Scientist: Which surface does this nanobody cover? The target is an FHA domain-containing protein from Chloroflexota: MAHMEEISPMPLNHKPAHLVVLASGQSIPLDAPPMTVGRRDDTQIVPYPDINFNDRSVGRRHAIIDKQEGYTIEDLNTPNGTRLNSVLLTPKQKYPLHDGDILKFGAVQVRFEHEL

The starting binder is: QVKLEESGGGLVQAGRSLRLSCAASEHIGSLRAMGWFRQAPGKERESVAVIRIKNGRTSYADSVKGRFTISRDNAKKTLYLQMNSLKPEDTAVYYCAANRRGKFEFSSWGQGTQVTVSS

Modelled complex:
Amino acid sequence: MAHMEEISPMPLNHKPAHLVVLASGQSIPLDAPPMTVGRRDDTQIVPYPDINFNDRSVGRRHAIIDKQEGYTIEDLNTPNGTRLNSVLLTPKQKYPLHDGDILKFGAVQVRFEHEL
Amino acid sequence: QVKLEESGGGLVQAGRSLRLSCAASEHIGSLRAMGWFRQAPGKERESVAVIRIKNGRTSYADSVKGRFTISRDNAKKTLYLQMNSLKPEDTAVYYCAANRRGKFEFSSWGQGTQVTVSS
């Protein structure tokens, strides 16, 4: 079912990946990369993060998930860091994401899921 | 930087409606988000409503949910805020702002338009 009529210009595409929060099972679609990850701060005049974790271990400006040919994760030099499959990421460096990867933003764990 | 210019502010009686407009100097399709913020005298500026440009997803401050609606018209390069059931506590200077993709900050701001809600 791909094809689009005159009012639906979207071609048949790969579905967006998701993050599944391990503690709650919440699924968060990665539908508008590049997407910001962080903890919402109503005292600042910045946009809310695209992916909000209400956990004090998550920085207000924690990470960016982007998509080029594939998805990538970049830690923004946060106090508690970002782990990919238990490995602490070097800040400001982009790492590829693959289906089943486990990300940890501070204490918040999610699974990256991407059905290709 | 995109230039933003608000209009539509004024004095309005509580319970009534008002629509704000924000004209952008360039096409808004490349922006990550646009939003409305407000600042009452003696208070910090606060977010009111934000729209993600790519997918149209909106978010609202709890104090305005159900009463305010953010929208845009890409062809007219214009952002709107429909404000229904206005209350005296909605009195503030309202600012339009724009944010580029992959950035946390709104970096472009209008001059603001005064909204005063009388009881």
């Amino acid at each position: 079912m791909a094809h689009m009529e005159e009012i639906s210009p979207m071609p048949l595409n790969h579905k967006p990946a998701h993050l599944v929060v391990l503690a709650s099972g919440q699924s968060i679609p990665l539908d508008a990369p590049p997407m910001t990850v962080g903890r919402r701060d109503d005292t600042q005049i910045v946009p809310y993060p695209d992916i909000n974790f209400n956990d004090r271990s998550v920085g207000r400006r924690h990470a960016i998930i982007d998509k080029q040919e594939g998805y990538t994760i970049e830690d923004l030099n946060t106090p508690n860091g970002t782990r990919l499959n238990s490995v602490l990421l070097t800040p400001k460096q982009k790492y590829p994401l693959h289906d089943g990867d486990i990300l940890k933003f501070g204490a918040v764990q999610v699974r990256f899921e991407h059905e290709l | 930087q995109v230039k933003l210019e608000e209009s539509g502010g004024g004095l309005v009686q509580a319970g009534r409606s008002l629509r704000l407009s924000c004209a952008a100097s360039e096409h808004i399709g490349s922006l990550r988000a646009m939003g409305w913020f407000r600042q009452a005298p003696g208070k910090e500026r606060e977010s009111v409503a934000v729209i993600r440009i790519k997918n149209g997803r909106t978010s609202y401050a709890d104090s305005v949910k159900g009463r305010f609606t953010i929208s845009r018209d890409n062809a007219k390069k214009t952002l709107y805020l429909q404000m229904n059931s206005l209350k005296p506590e909605d009195t503030a200077v309202y600012y339009c702002a724009a944010n580029r993709r992959g950035k946390f900050e709104f970096s472009s701001w209008g001059q603001g338009t005064q909204v005063t809600v009388s009881s």

Colleague: It covers a strand around target T36 and nearby loops bearing I45, P47, D50 and R61, numbering each chain sequentially rather than by an antibody scheme. All structures and binding outcomes here are computed predictions, not assay measurements.

Scientist: What about N99S with F104L, in the binder's CDR3? N99 rests on target P47, and F104 on target T36, R61 and L76.

Colleague: The pair is predicted to diminish binding. The mutant has no reliable pose, and neither swap can be singled out.

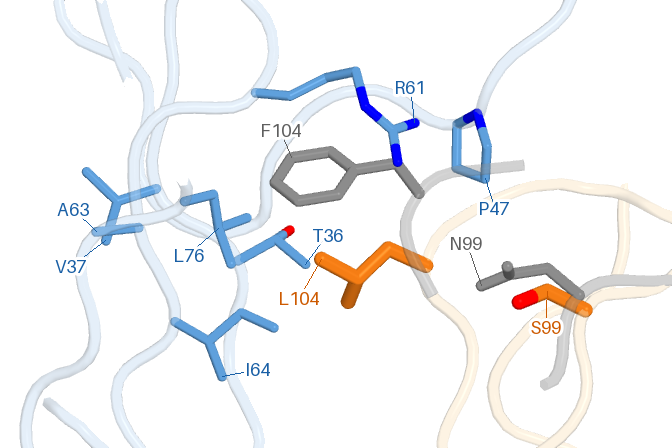
N99S and F104L overlaid on the earlier pose near target P47 and T36, with old side chains gray, new ones orange and target residues blue. Dashes in these pictures mark polar contacts in a single prediction; the discussion ignores those that don't recur across predictions.

Scientist: And F104D alone, replacing that same ring?

Colleague: It is predicted to be damaging. The pose is again uncertain; a small charged group probably cannot replace broad nonpolar contact.

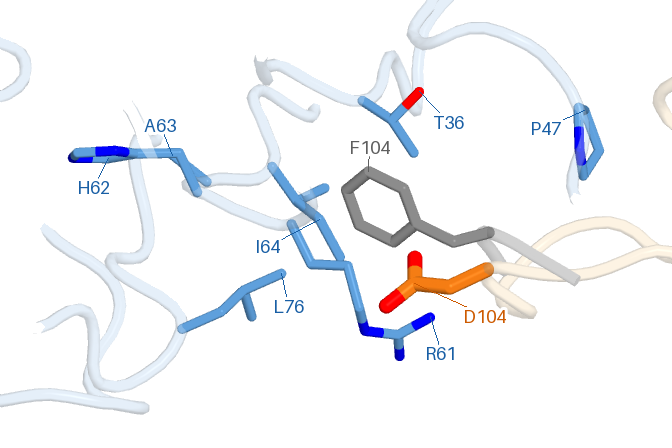
F104D overlaid on the earlier pose, near target T36, R61 and L76.

Scientist: What does N99R do to the position against target P47?

Colleague: It is predicted to boost binding and becomes the running best. Arginine forms a salt bridge with target D50 and a hydrogen bond to the Y48 backbone, so its reach and charge probably help. The pose shifts: binder V50 and S59 meet target Y48, while binder R52 loses its D50 bridge and R32 loses two hydrogen bonds.

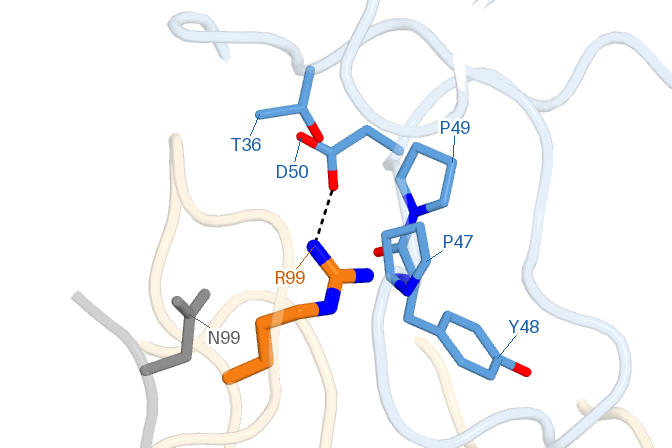
N99R beside target Y48 and D50.

Scientist: How about F104Y? Binder F104 now lies against target T36, V37, P47, P49, R61 and L76, and pairs backbones with Y48.

Colleague: That is predicted to diminish binding sharply. No dependable pose emerges, which suggests the site cannot accommodate even an added hydroxyl.

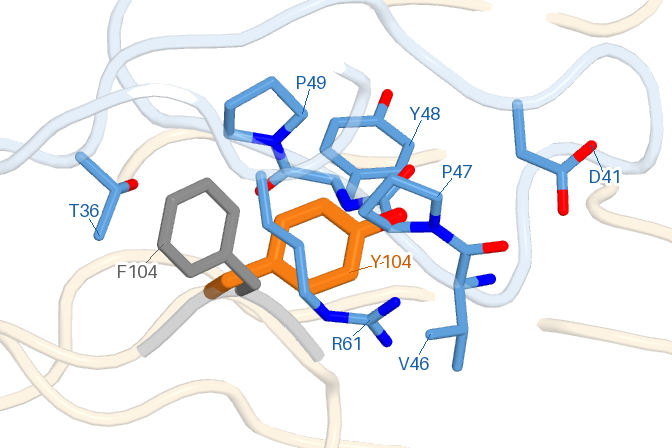
F104Y overlaid on the earlier pose, near target T36, Y48 and R61.

Scientist: And V50Y in CDR2, where valine leans on target Y48?

Colleague: This swap is predicted to be damaging. Tyrosine still meets Y48, but binder S59 loses its bond there and binder R45 leaves target I45. The extra bulk may displace neighbours.

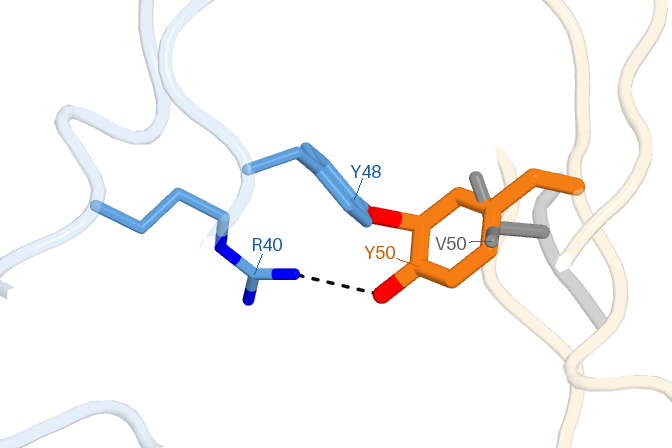
V50Y beside target Y48 and R40.

Scientist: What about F104L alone, at the ring between target T36, R61 and L76?

Colleague: It is predicted to diminish binding greatly. The placement is unreliable, but hydrophobicity seems insufficient without the flat ring.

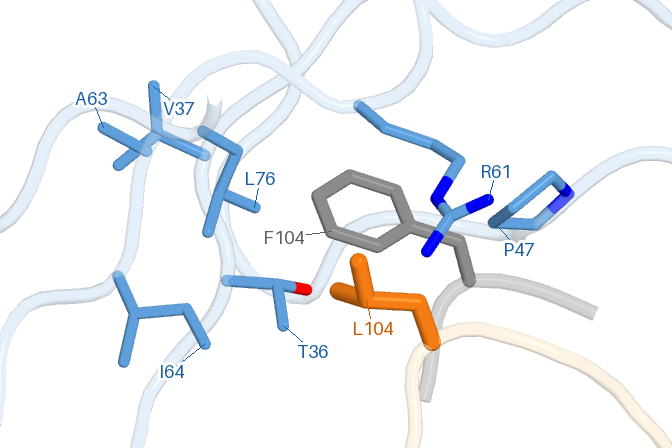
F104L among target T36, R61 and L76.

Scientist: Take R32L with E105I. R32, in CDR1, bonds to the backbone of target A32 and P34 and bridges to D50. E105, in CDR3, touches target V46 and bridges to R61.

Colleague: Together they are predicted to be tolerated, with little change, so the running best stays. L32 only grazes its old partners, and I105 keeps V46. Both bridges go, perhaps offset by new hydrogen bonds from binder R101 and K103 to target P33 and T36.

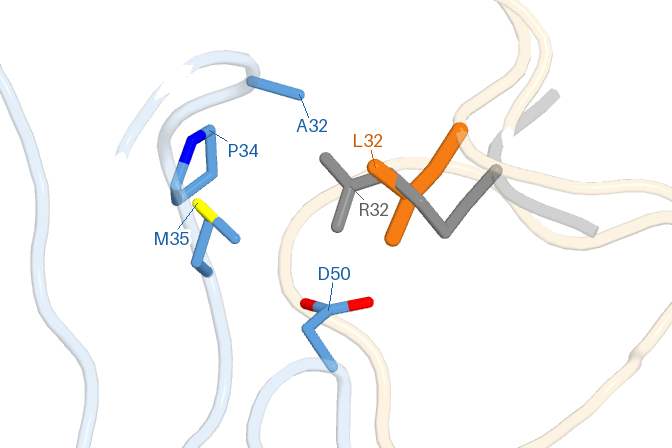
R32L near target A32, P34 and D50.

Scientist: And F104T, in the site lined by target T36, P49 and L76?

Colleague: It is predicted to be severely damaging. The mutant cannot be placed with confidence; threonine is presumably too small to fill the space.

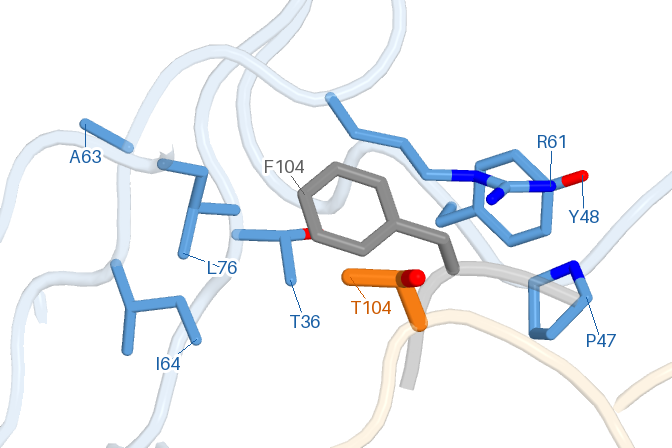
F104T near target T36, R61 and L76.

Scientist: What of R32F with K103I? Binder R32 has those backbone bonds and the D50 bridge, while K103, in CDR3, skims target T36 and Y48.

Colleague: Predicted binding diminishes steeply. With no trustworthy pose and two swaps, the cause stays open.

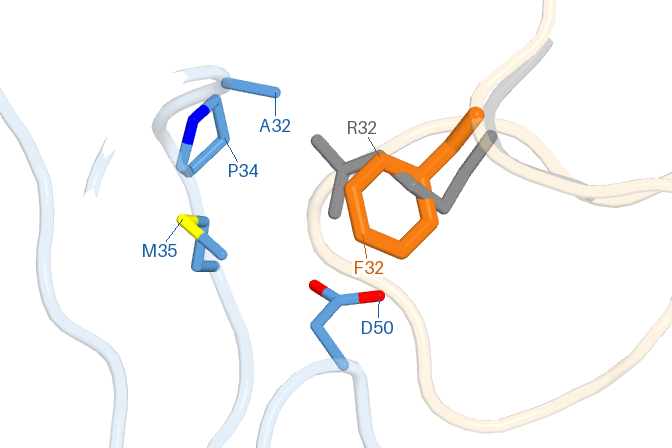
R32F near target A32, P34 and D50.

Scientist: Consider R52I with K54V in CDR2. R52 hardly reaches target D50, and K54 bonds to the backbone of target D31.

Colleague: The pair is predicted to be advantageous and becomes the running best. Both new residues just brush target A32. Binder R57 gains a salt bridge with target D31, S47 meets target Y48 and R101 bonds to target P33, though S59 loses its bond. Shorter side chains may let neighbours settle, but the credit is shared.

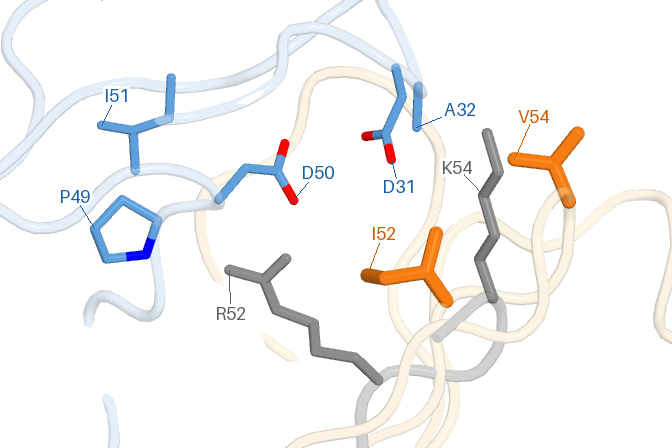
R52I and K54V near target D31, A32 and D50.

Scientist: What happens with I52R, reverting the residue that brushes target A32?

Colleague: Reverting is predicted to diminish binding. Arginine bonds to the backbone of target D50, yet binder R57 loses its bridge and S47 its Y48 contact. So isoleucine does contribute in the predictions, probably indirectly.

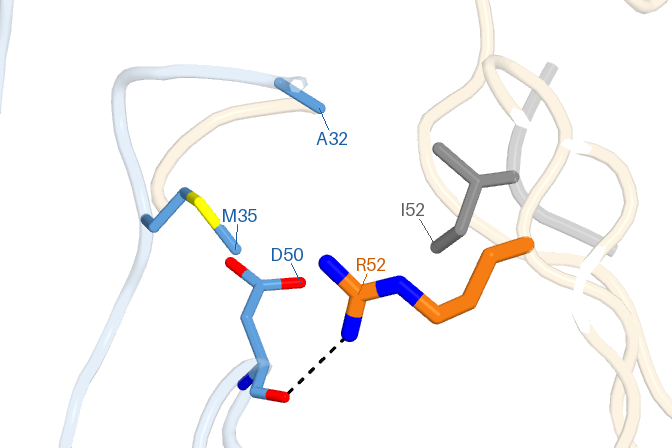
I52R near target A32 and D50.

Scientist: And R101T with G102H in CDR3? R101 bonds to the backbone of target P33; G102 lightly touches target P34, T36 and I64.

Colleague: This mutant is predicted to be very damaging. T101 merely grazes P34, and H102 lies against it. The lost bond or the lost glycine flexibility could be responsible.

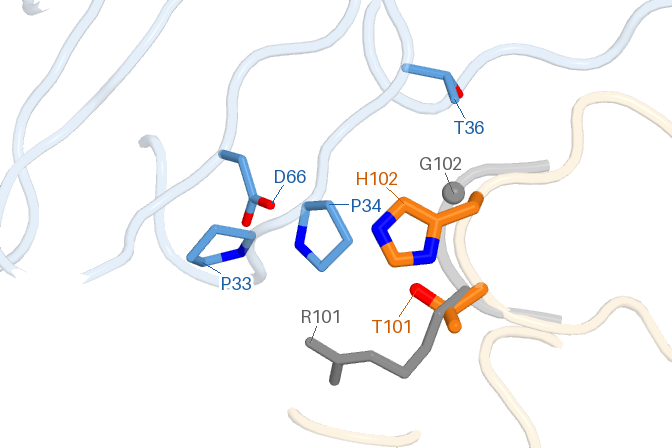
R101T and G102H near target P33, P34 and T36.

Scientist: How does N55Y fare? That CDR2 asparagine hydrogen-bonds to target D31.

Colleague: It is predicted to diminish binding. Tyrosine still bonds to D31 and also packs against it, so the contacts offer no explanation.

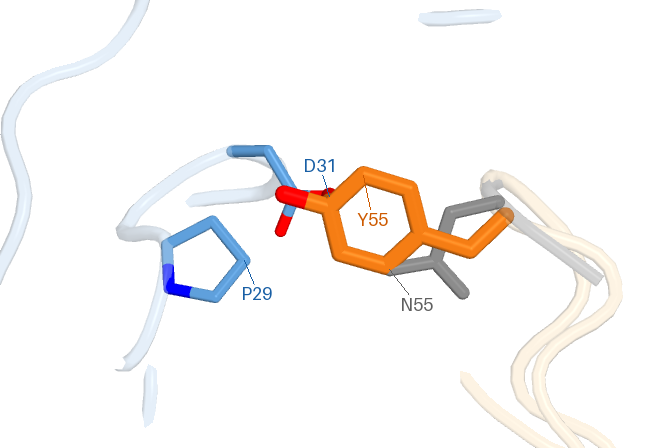
N55Y near target P29 and D31, with the old binder overlaid on the new pose.

Scientist: And F106I, where the CDR3 ring sits against target Y48?

Colleague: The swap is predicted to be damaging. Isoleucine only skims target I45 and V46, and binder F37 leaves I45. New hydrogen bonds from binder S47 and G102 apparently cannot make up for the lost aromatic packing.

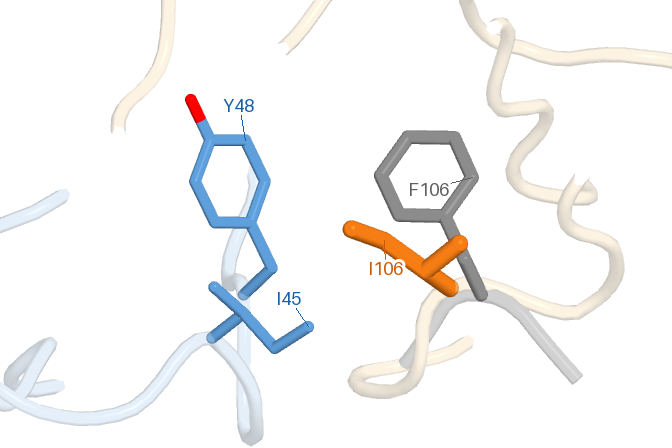
F106I near target I45 and Y48.

Scientist: What about R57Y, at the CDR2 salt bridge to target D31?

Colleague: Binding is predicted to diminish. Tyrosine finds no lasting contact, and binder R32 and R101 each lose one. Positive charge probably suits this acidic spot.

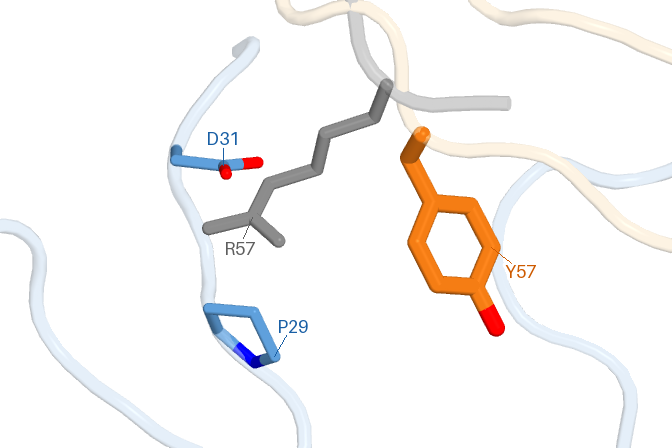
R57Y near target P29 and D31.

Scientist: And K103T with F104S? Binder K103 grazes target T36, while F104 fills its site by target R61 and L76.

Colleague: They are predicted to be heavily damaging. No credible pose remains. Losing the ring would fit the other swaps at 104, though K103T may contribute.

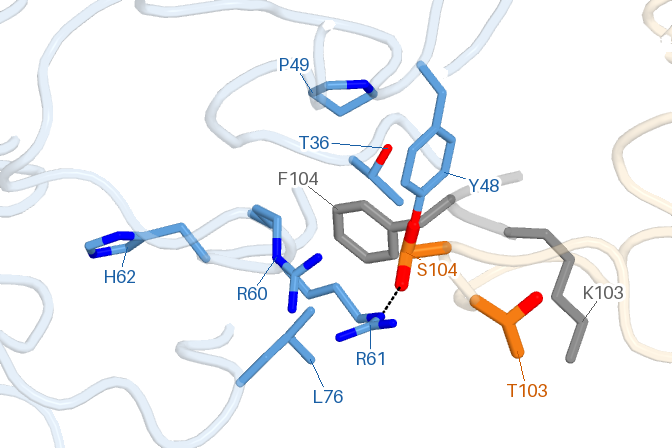
K103T and F104S near target T36, R61 and L76.

Scientist: What does R32Q do? In the running best, binder R32 touches target A32 and bonds to its backbone.

Colleague: It is predicted to boost binding greatly, making this mutant the running best. Glutamine bonds to the backbone of target A32 and P34 and to D50. Binder V54 closes on A32, while R101 loses its P33 bond. A shorter, neutral amide may fit better with binder R99 already pairing with D50.

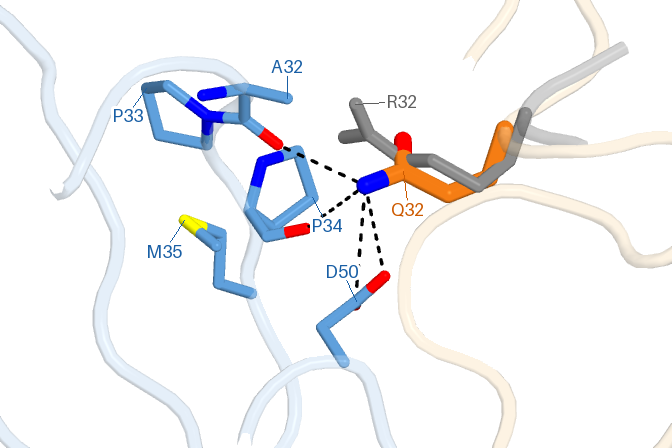
R32Q beside target A32, P34 and D50.

Scientist: And K103Y? The backbone of binder K103 now bonds to target T36.

Colleague: That is predicted to diminish binding substantially. The bond disappears and tyrosine scarcely meets T36, so the bulky ring may disturb the loop.

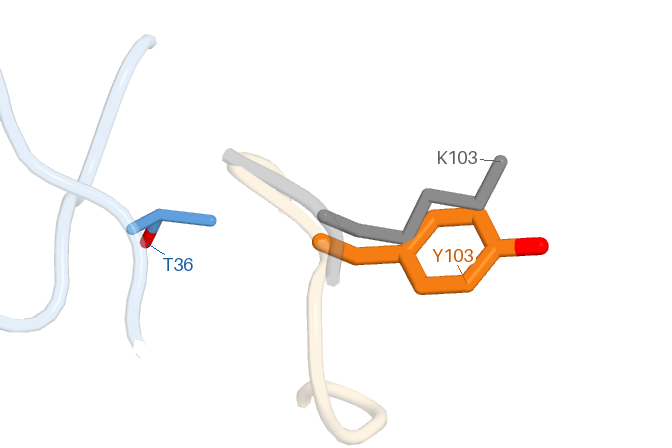
K103Y beside target T36.

Scientist: Which design is best overall?

Colleague: The one carrying R32Q, R52I, K54V and N99R. It is predicted to bind far better than the start, with a confidently modelled interface: QVKLEESGGGLVQAGRSLRLSCAASEHIGSLQAMGWFRQAPGKERESVAVIIIVNGRTSYADSVKGRFTISRDNAKKTLYLQMNSLKPEDTAVYYCAARRRGKFEFSSWGQGTQVTVSS

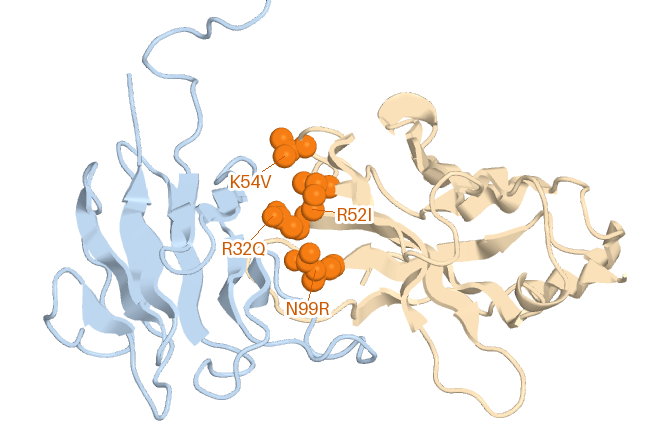
The final complex, with target pale blue, binder pale orange and changed side chains as orange spheres.

Scientist: So what does this target want from a binder?

Colleague: The predictions favor phenylalanine at binder 104, against target T36, P49, R61 and L76. Around target Y48 they favor a ring at 106 and compact valine at 50, while framework F37, R45 and W109 cover target I45. For target D50 and the nearby backbone, they favor arginine at 99 and glutamine at 32. Target D31 suits asparagine at 55 and arginine at 57, with modest nonpolar residues at 52 and 54. They argue against replacing F104, restoring arginine at 52, changing R101 and G102 together, or putting tyrosine at 50, 55, 57 or 103.